User: The target is a putative RNA binding protein from Gammaproteobacteria.

Target sequence: MPTLNNSQKRHLKALAHHRKPVVIIGAGGLTPAVMHEILLALDHHELVKIRINTEEREDREAMIVEICEAAEATLVQRIGHIATLFRRNLDSPRIELP

Starting antibody Fv: VH: QVQLQQSGPRLVRPSQTLSLTCAISGDSISRYLRYWNWIRQSPSRGLEWLGYTYYRNKWNNDYAVSVKSRITVNPDTSRNQFTLQLNSVTPEDTALYYCARSTIFLGLNYWGQGTLVTVSS VL: QSALTQPASVSGSPGQSITISCTGTSSDAGILEYVSWYQQHPDKAPKVLLYYVDRRPSGVSSRFSGSKSGNTASLTISGLQAEDQADYHCSSYTSDNYVVFGGGTKLTVL

Computed backbone of the complex, before any changes:
Amino acid sequence: MPTLNNSQKRHLKALAHHRKPVVIIGAGGLTPAVMHEILLALDHHELVKIRINTEEREDREAMIVEICEAAEATLVQRIGHIATLFRRNLDSPRIELP
Amino acid sequence: QVQLQQSGPRLVRPSQTLSLTCAISGDSISRYLRYWNWIRQSPSRGLEWLGYTYYRNKWNNDYAVSVKSRITVNPDTSRNQFTLQLNSVTPEDTALYYCARSTIFLGLNYWGQGTLVTVSS
Amino acid sequence: QSALTQPASVSGSPGQSITISCTGTSSDAGILEYVSWYQQHPDKAPKVLLYYVDRRPSGVSSRFSGSKSGNTASLTISGLQAEDQADYHCSSYTSDNYVVFGGGTKLTVL
Repeated sequence: MPTLNNSQKRHLKALAHHRKPVVIIGAGGLTPAVMHEILLALDHHELVKIRINTEEREDREAMIVEICEAAEATLVQRIGHIATLFRRNLDSPRIELP
Repeated sequence: QVQLQQSGPRLVRPSQTLSLTCAISGDSISRYLRYWNWIRQSPSRGLEWLGYTYYRNKWNNDYAVSVKSRITVNPDTSRNQFTLQLNSVTPEDTALYYCARSTIFLGLNYWGQGTLVTVSS
Repeated sequence: QSALTQPASVSGSPGQSITISCTGTSSDAGILEYVSWYQQHPDKAPKVLLYYVDRRPSGVSSRFSGSKSGNTASLTISGLQAEDQADYHCSSYTSDNYVVFGGGTKLTVL
């Protein structure tokens, strides 16, 4: 699923509204272990929030680009230090898209 | 789509400098957590990593011990490319040379087309 | 000697499963933490098949799978097809952050 349309993004934003971040990127930054944790969360949930606690905005933006490339995930929303990611699990879909 | 396009001479004489260029499209050479590698392949040694350059606050390099005294990998941000210089070559440097991009997680996920460099008189 | 050891060749018949091993040396205990696998057809650049031991990039067939046990990482190819005939390389980082490759394995499909 390379691209989400606007209706699909609105649906995912609504589903994510009350979810808590399941992965926190701390002072150690984006490591292979953190990246693997994000992939596992996407495998299980399809729609996840991550919190990125780096001080530099440019570093957070660069981390989001790397995460989306490595996970083959779509950035649904970024608000402050929170990025909402989606990747469909084709073998075991969890979330219905309009 | 990321593509790596190699160029450079295919014949180099012993004691001279081997110079190769890798041009990048679809990505930026200075992007966070992007490592720009040179690797060579020969029947006797298989795939052999030579070194990489990457940008983190400044340009950084790591080189394989076997070539560290003779190698330089230089970025060129204005042309979005990087070069290999290998000094004082011998016939043992004859190999198929590749450039490749790596990240901390995805391995060497984009490769150039390869350049066969022969070192002989 | 590479820090990663692969068999020089393996073979199998169409439809079978085969496994290619990549064994680390005892002097670098973490050598298999970030193993990646590459497929290389003749006269072509290597292509990444797996990263982080068992993760598969989009576009790579689910017939390719990876695992790690003890000091050995493994690439398994199920449902072997003629097009799988190629060289296969494992790679990782040393504790000094150098990239290393195994010696490569030639897979022959009979």

Every structure and binding outcome here is a prediction from modeled complexes, not a measurement.

Step 1, numbering each chain sequentially, makes heavy chain (HC) R to I at position 31 and R to T at position 34, plus light chain (LC) S to N at position 58. What happens?

Advisor: HC R31 grazes target V65, HC R34 forms salt bridges with target E66 and E69, and LC S58 hydrogen-bonds to target E72. The variant ranks worse, so the start remains the parent. It cannot be placed reliably, but losing positive charge beside the glutamates is a plausible cost.

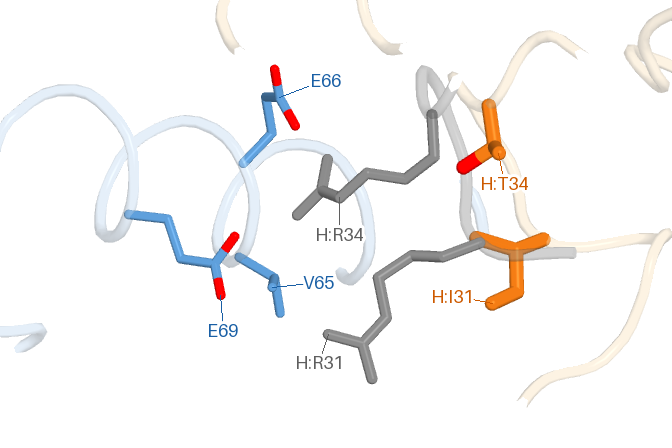
HC R to T at position 34 and R to I at position 31, old side chains gray and new orange, with target V65, E66 and E69 in blue. The close-ups each come from a single predicted structure, whose polar contacts are dashed; the description keeps to bonds found in a majority of the models.

User: What about LC Y to L at position 34, Y to F at position 51 and Y to D at position 52?

Advisor: LC Y34 rests on target P32, LC Y51 hydrogen-bonds to target A70's backbone, and LC Y52 covers target P32 and H36. Predicted affinity falls. The pose is uncertain, though the lost rings and hydroxyls may all matter.

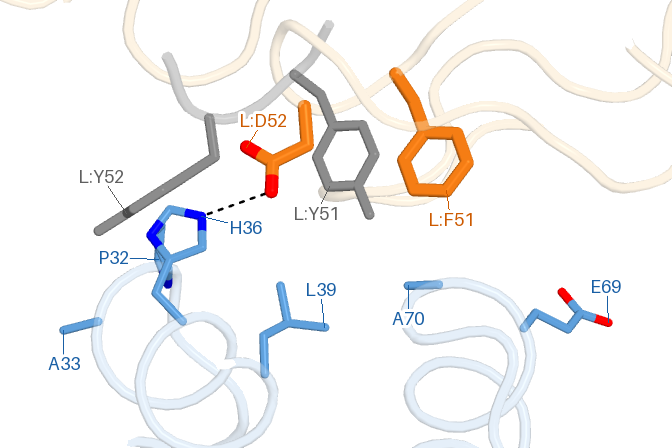
LC Y to D at position 52 and Y to F at position 51, with target P32, H36 and A70.

User: And HC R to K at position 34 with F to L at position 105?

Advisor: HC R34 pairs with target E66 and E69, while HC F105 contacts target P32, M35, H36 and L39. The ranking is about level, and the parent stays. Lysine keeps both bridges, leucine meets target M35 and A70, and LC Y52 gains contacts with target L39 and P32's backbone. Preserving charge and hydrophobicity apparently suffices.

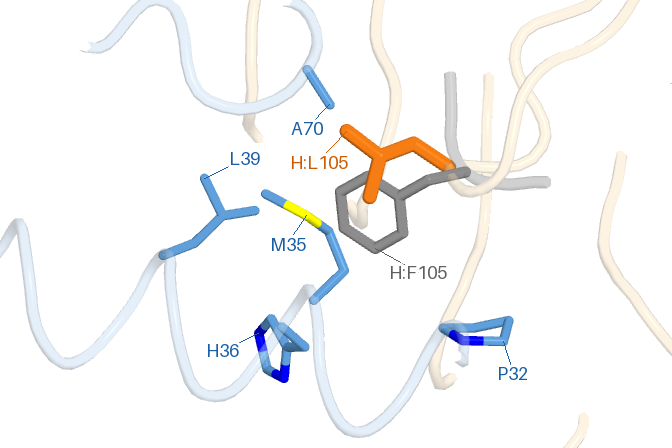
HC F to L at position 105, with target P32, M35 and A70.

User: Step 4 combines HC Y to R at position 32, HC N to H at position 60 and LC Y to R at position 98. How does it fare?

Advisor: HC Y32 lies against target A62 and M63; the others make no lasting contact. This variant comes out behind in the prediction. Without a dependable pose, the cause stays open.

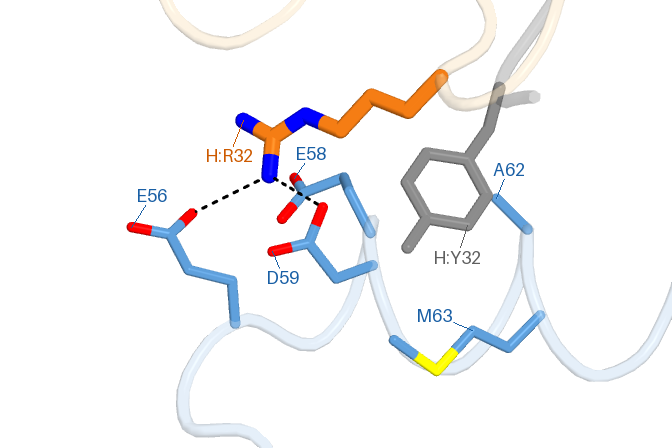
HC Y to R at position 32, with target D59, A62 and M63.

User: What follows from HC L to Y at position 106 and LC Y to R at position 34?

Advisor: HC L106 touches target E69 and A70, and LC Y34 touches target P32. Predicted affinity rises, making this the parent. HC Y106 keeps the A70 contact and hydrogen-bonds to target E69's backbone, while LC R34 still meets P32. The added bond may help, but neither edit is isolated.

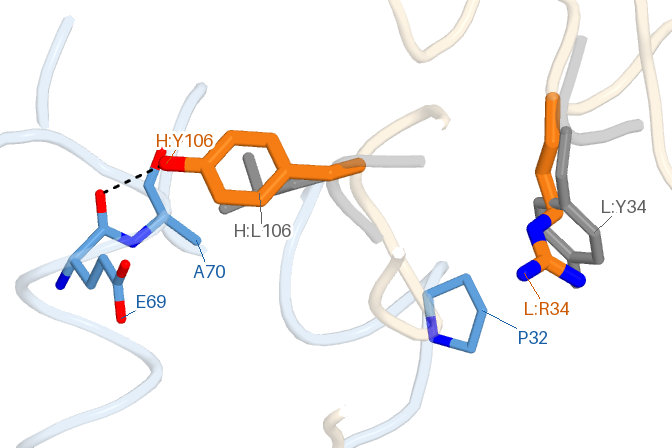
HC L to Y at position 106 and LC Y to R at position 34, with target P32, E69 and A70.

User: How about HC F to N at position 105 and LC Y to I at position 52?

Advisor: Both rings contact target P32 and H36, and HC F105 also reaches target M35 and L39. The variant is predicted to bind much more weakly. Its placement is unresolved, but removing both rings probably leaves this largely nonpolar patch poorly covered.

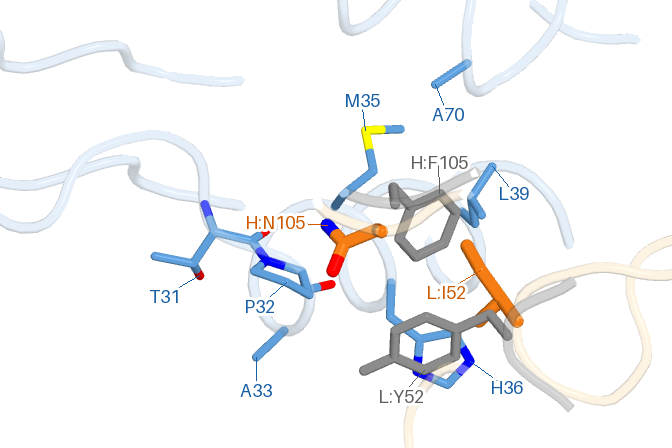
HC F to N at position 105 and LC Y to I at position 52, overlaid on the parent's pose, with target P32, M35, H36 and L39.

User: Step 7 makes HC F to Y at position 105 and LC R to Y at position 34. The result?

Advisor: HC F105 occupies that same patch, and LC R34 sits against target P32. Predicted affinity decreases. No trustworthy pose emerges; one possibility is that a hydroxyl at HC 105 suits the nonpolar surface poorly.

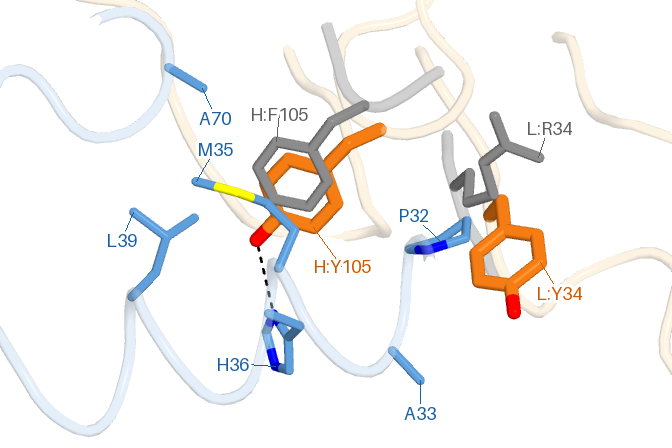
HC F to Y at position 105 and LC R to Y at position 34, with target P32, M35 and H36.

User: What about HC S to D at position 102 and I to L at position 104?

Advisor: HC S102 has no stable target contact, while HC I104 leans on target T31 and P32. This pair ranks better and is carried forward. The aspartate finds no steady partner and the leucine only brushes P32, but HC R31 gains a salt bridge to target E66. The benefit may therefore be indirect, through loop positioning.

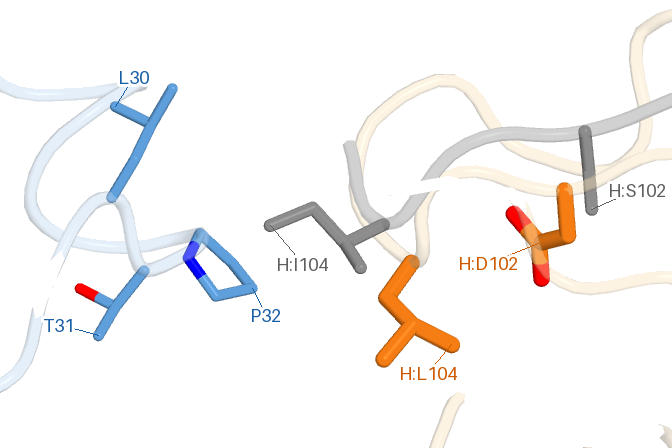
HC I to L at position 104 and S to D at position 102, with target L30, T31 and P32.

User: And HC F to M at position 105 with LC R to M at position 55?

Advisor: HC F105 covers target P32, M35, H36 and L39. LC R55 touches target L39 and bridges to D43, close to the target's like-charged R87. Predicted affinity falls sharply. HC M105 loses L39, LC M55 meets target H36 and L39 without the bridge, and HC Y32 loses target A62. Lost charge pairing and thinner packing could both contribute.

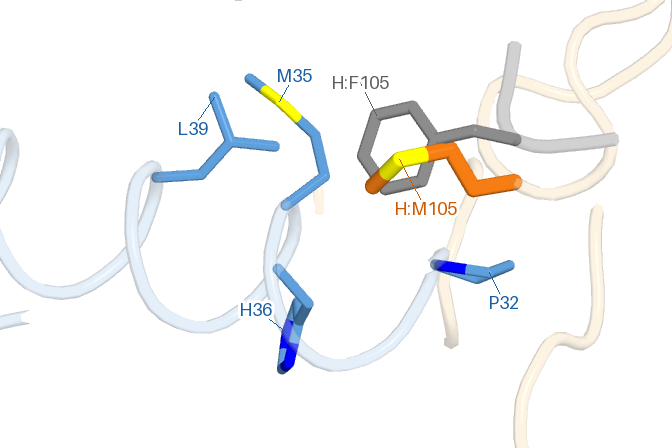
HC F to M at position 105, with target P32, M35, H36 and L39.

User: Step 10 is HC Y to M at position 106 alone. What changes?

Advisor: In the parent, HC Y106 rests on target A70 and hydrogen-bonds to its backbone. The variant is predicted to bind more tightly and becomes the parent. Methionine keeps the packing without the bond, suggesting that a flexible hydrophobic fit matters more here.

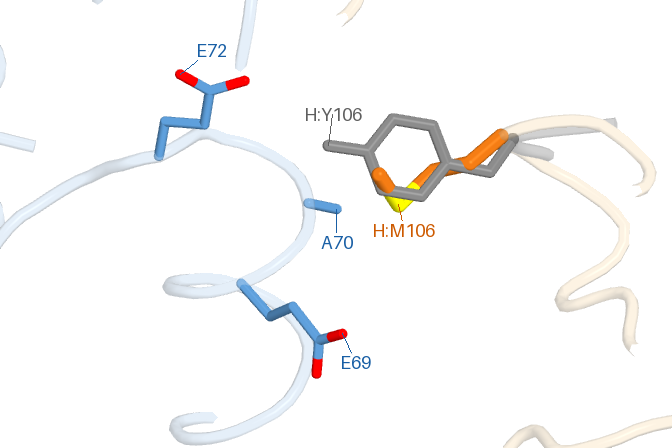
HC Y to M at position 106, with target E69, A70 and E72.

User: What of HC M to I at position 106 with LC P to Y at position 57?

Advisor: HC M106 contacts target A70, and LC P57 skims target E72. The combination ranks worse. Isoleucine still meets A70, while the tyrosine makes no persistent contact. LC S58 gains a hydrogen bond to target E72, and HC Y32 loses target E66. Isoleucine's branching might fit less well, but either edit could be responsible.

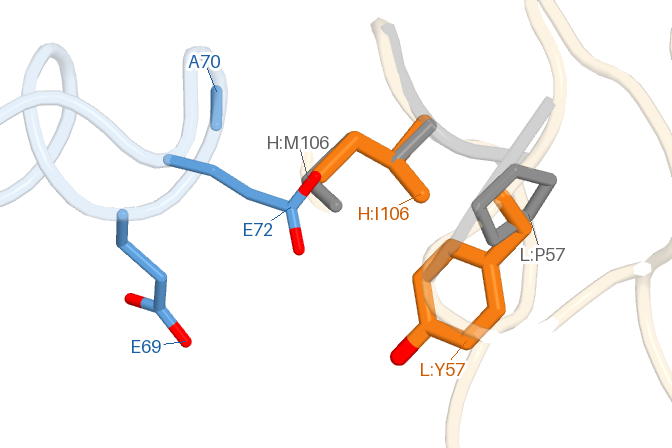
HC M to I at position 106 and LC P to Y at position 57, with target A70 and E72.

User: And LC R to F at position 55 by itself?

Advisor: LC R55 lies on target L39 and pairs with target D43, near R87. Predicted affinity decreases. Phenylalanine contacts target H36, L39 and L40, and HC Y32 picks up target L30. Extra packing and relief from like charge apparently cannot repay the lost salt bridge, which also fits step 9.

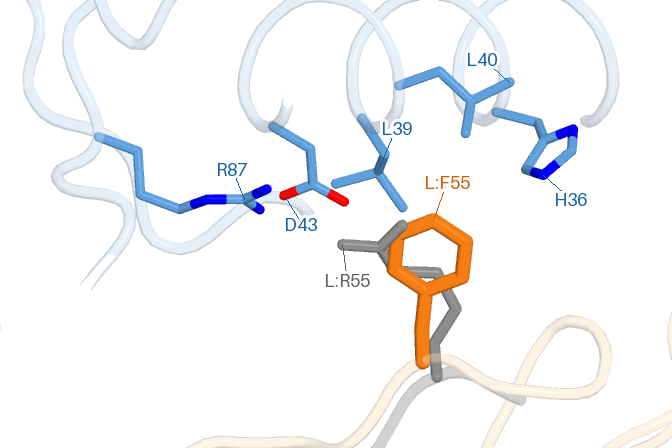
LC R to F at position 55, with target H36, L39, L40, D43 and R87.

User: Step 13 makes HC Y to R at position 32, HC Y to R at position 54 and LC R to Y at position 34. How does it compare?

Advisor: HC Y32 touches target A62, M63 and E66, HC Y54 has no regular partner, and LC R34 meets target P32. The variant comes out ahead in the prediction and is the new parent. HC R32 bridges to target D59 while retaining A62 and E66, HC R54 remains unengaged, and LC Y34 adds a hydrogen bond to target A33's backbone. HC L104 gains target L30, T31 and M35, though HC F105 loses M35 and LC Y52 loses its P32 packing.

The new polar contacts may explain the gain. However, the HC 32 and LC 34 edits also appear in the losing steps 4 and 7, so accompanying residues seem to matter.

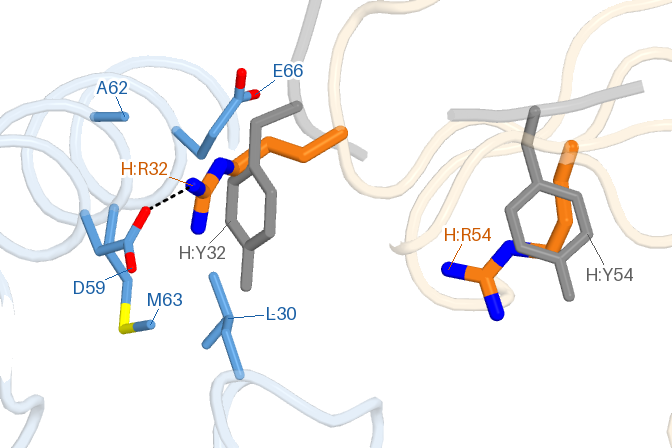
HC Y to R at positions 32 and 54, with target D59, A62 and E66.

User: What about HC R to H at position 34 and M to T at position 106?

Advisor: HC R34 bridges to target E66 and E69, and HC M106 sits on target A70. This ranks far worse. Histidine offers only a hydrogen bond to E66, threonine has no steady contact, and HC R32 loses its packing, although LC S58 gains a backbone hydrogen bond with target E72. Losing charge and hydrophobic reach together is the likely cost.

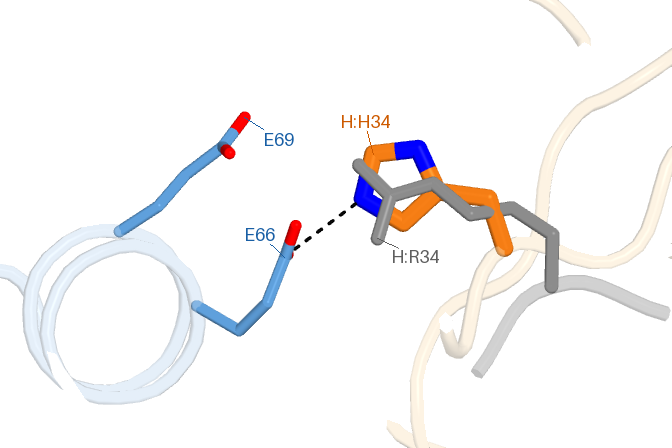
HC R to H at position 34, with target E66 and E69.

User: And HC L to A at position 33 with F to Y at position 105?

Advisor: HC L33 contacts target L30 and E66, and HC F105 contacts target P32. Predicted affinity falls steeply. Alanine loses both contacts while tyrosine keeps P32, which points toward the missing leucine, though the hydroxyl may also hurt.

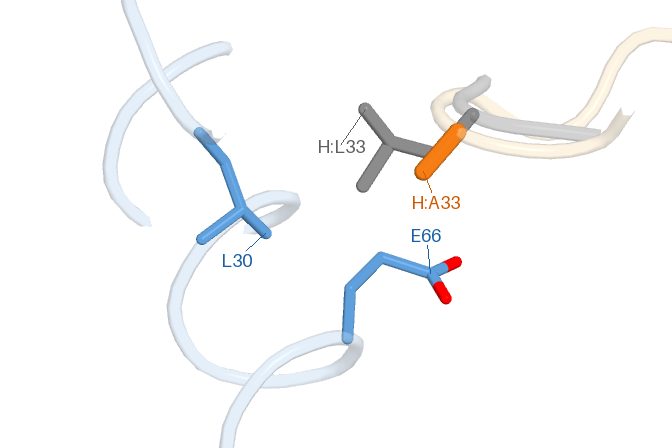
HC L to A at position 33, with target L30 and E66.

User: Which design ranks best overall?

Advisor: The step 13 design, which ranks far better than the start and has a confidently modeled interface. It carries HC R32, R54, D102, L104 and M106, with the LC back at its starting sequence.

Its sequence: VH: QVQLQQSGPRLVRPSQTLSLTCAISGDSISRRLRYWNWIRQSPSRGLEWLGYTRYRNKWNNDYAVSVKSRITVNPDTSRNQFTLQLNSVTPEDTALYYCARDTLFMGLNYWGQGTLVTVSS VL: QSALTQPASVSGSPGQSITISCTGTSSDAGILEYVSWYQQHPDKAPKVLLYYVDRRPSGVSSRFSGSKSGNTASLTISGLQAEDQADYHCSSYTSDNYVVFGGGTKLTVL

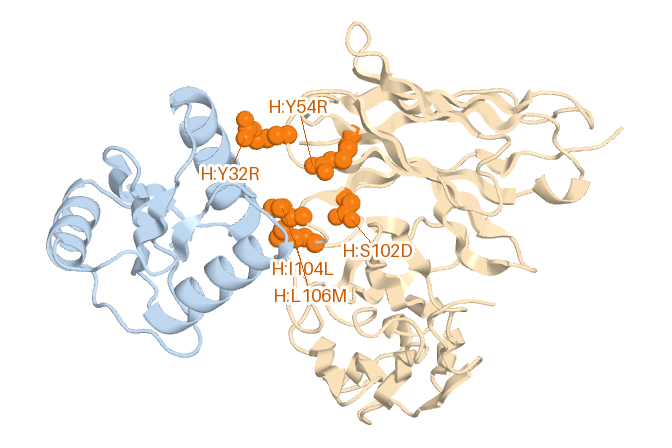
The whole final complex, with the target pale blue, the binder pale orange and side chains that differ from the start as orange spheres.

User: What does this target want from a binder?

Advisor: The predictions favor positive charges facing its acidic helices: HC R31 and R34 at target E66 and E69, HC R32 at target D59, and LC R55 at target D43. Lysine appears tolerable at HC 34.

They also favor hydrophobic side chains: HC L33 and L104 around target L30, phenylalanine or perhaps leucine at HC 105 near target P32 and M35, and methionine at HC 106 on target A70. LC Y34 and Y52 combine packing with hydrogen bonds to the target's backbone.

The clearest thing to avoid is trading the LC R55 salt bridge for packing. On evidence from combined edits, the predictions also disfavor removing the charge at HC 34, short side chains at HC 33 or 106, polar groups at HC 105, and losing the ring at LC 52.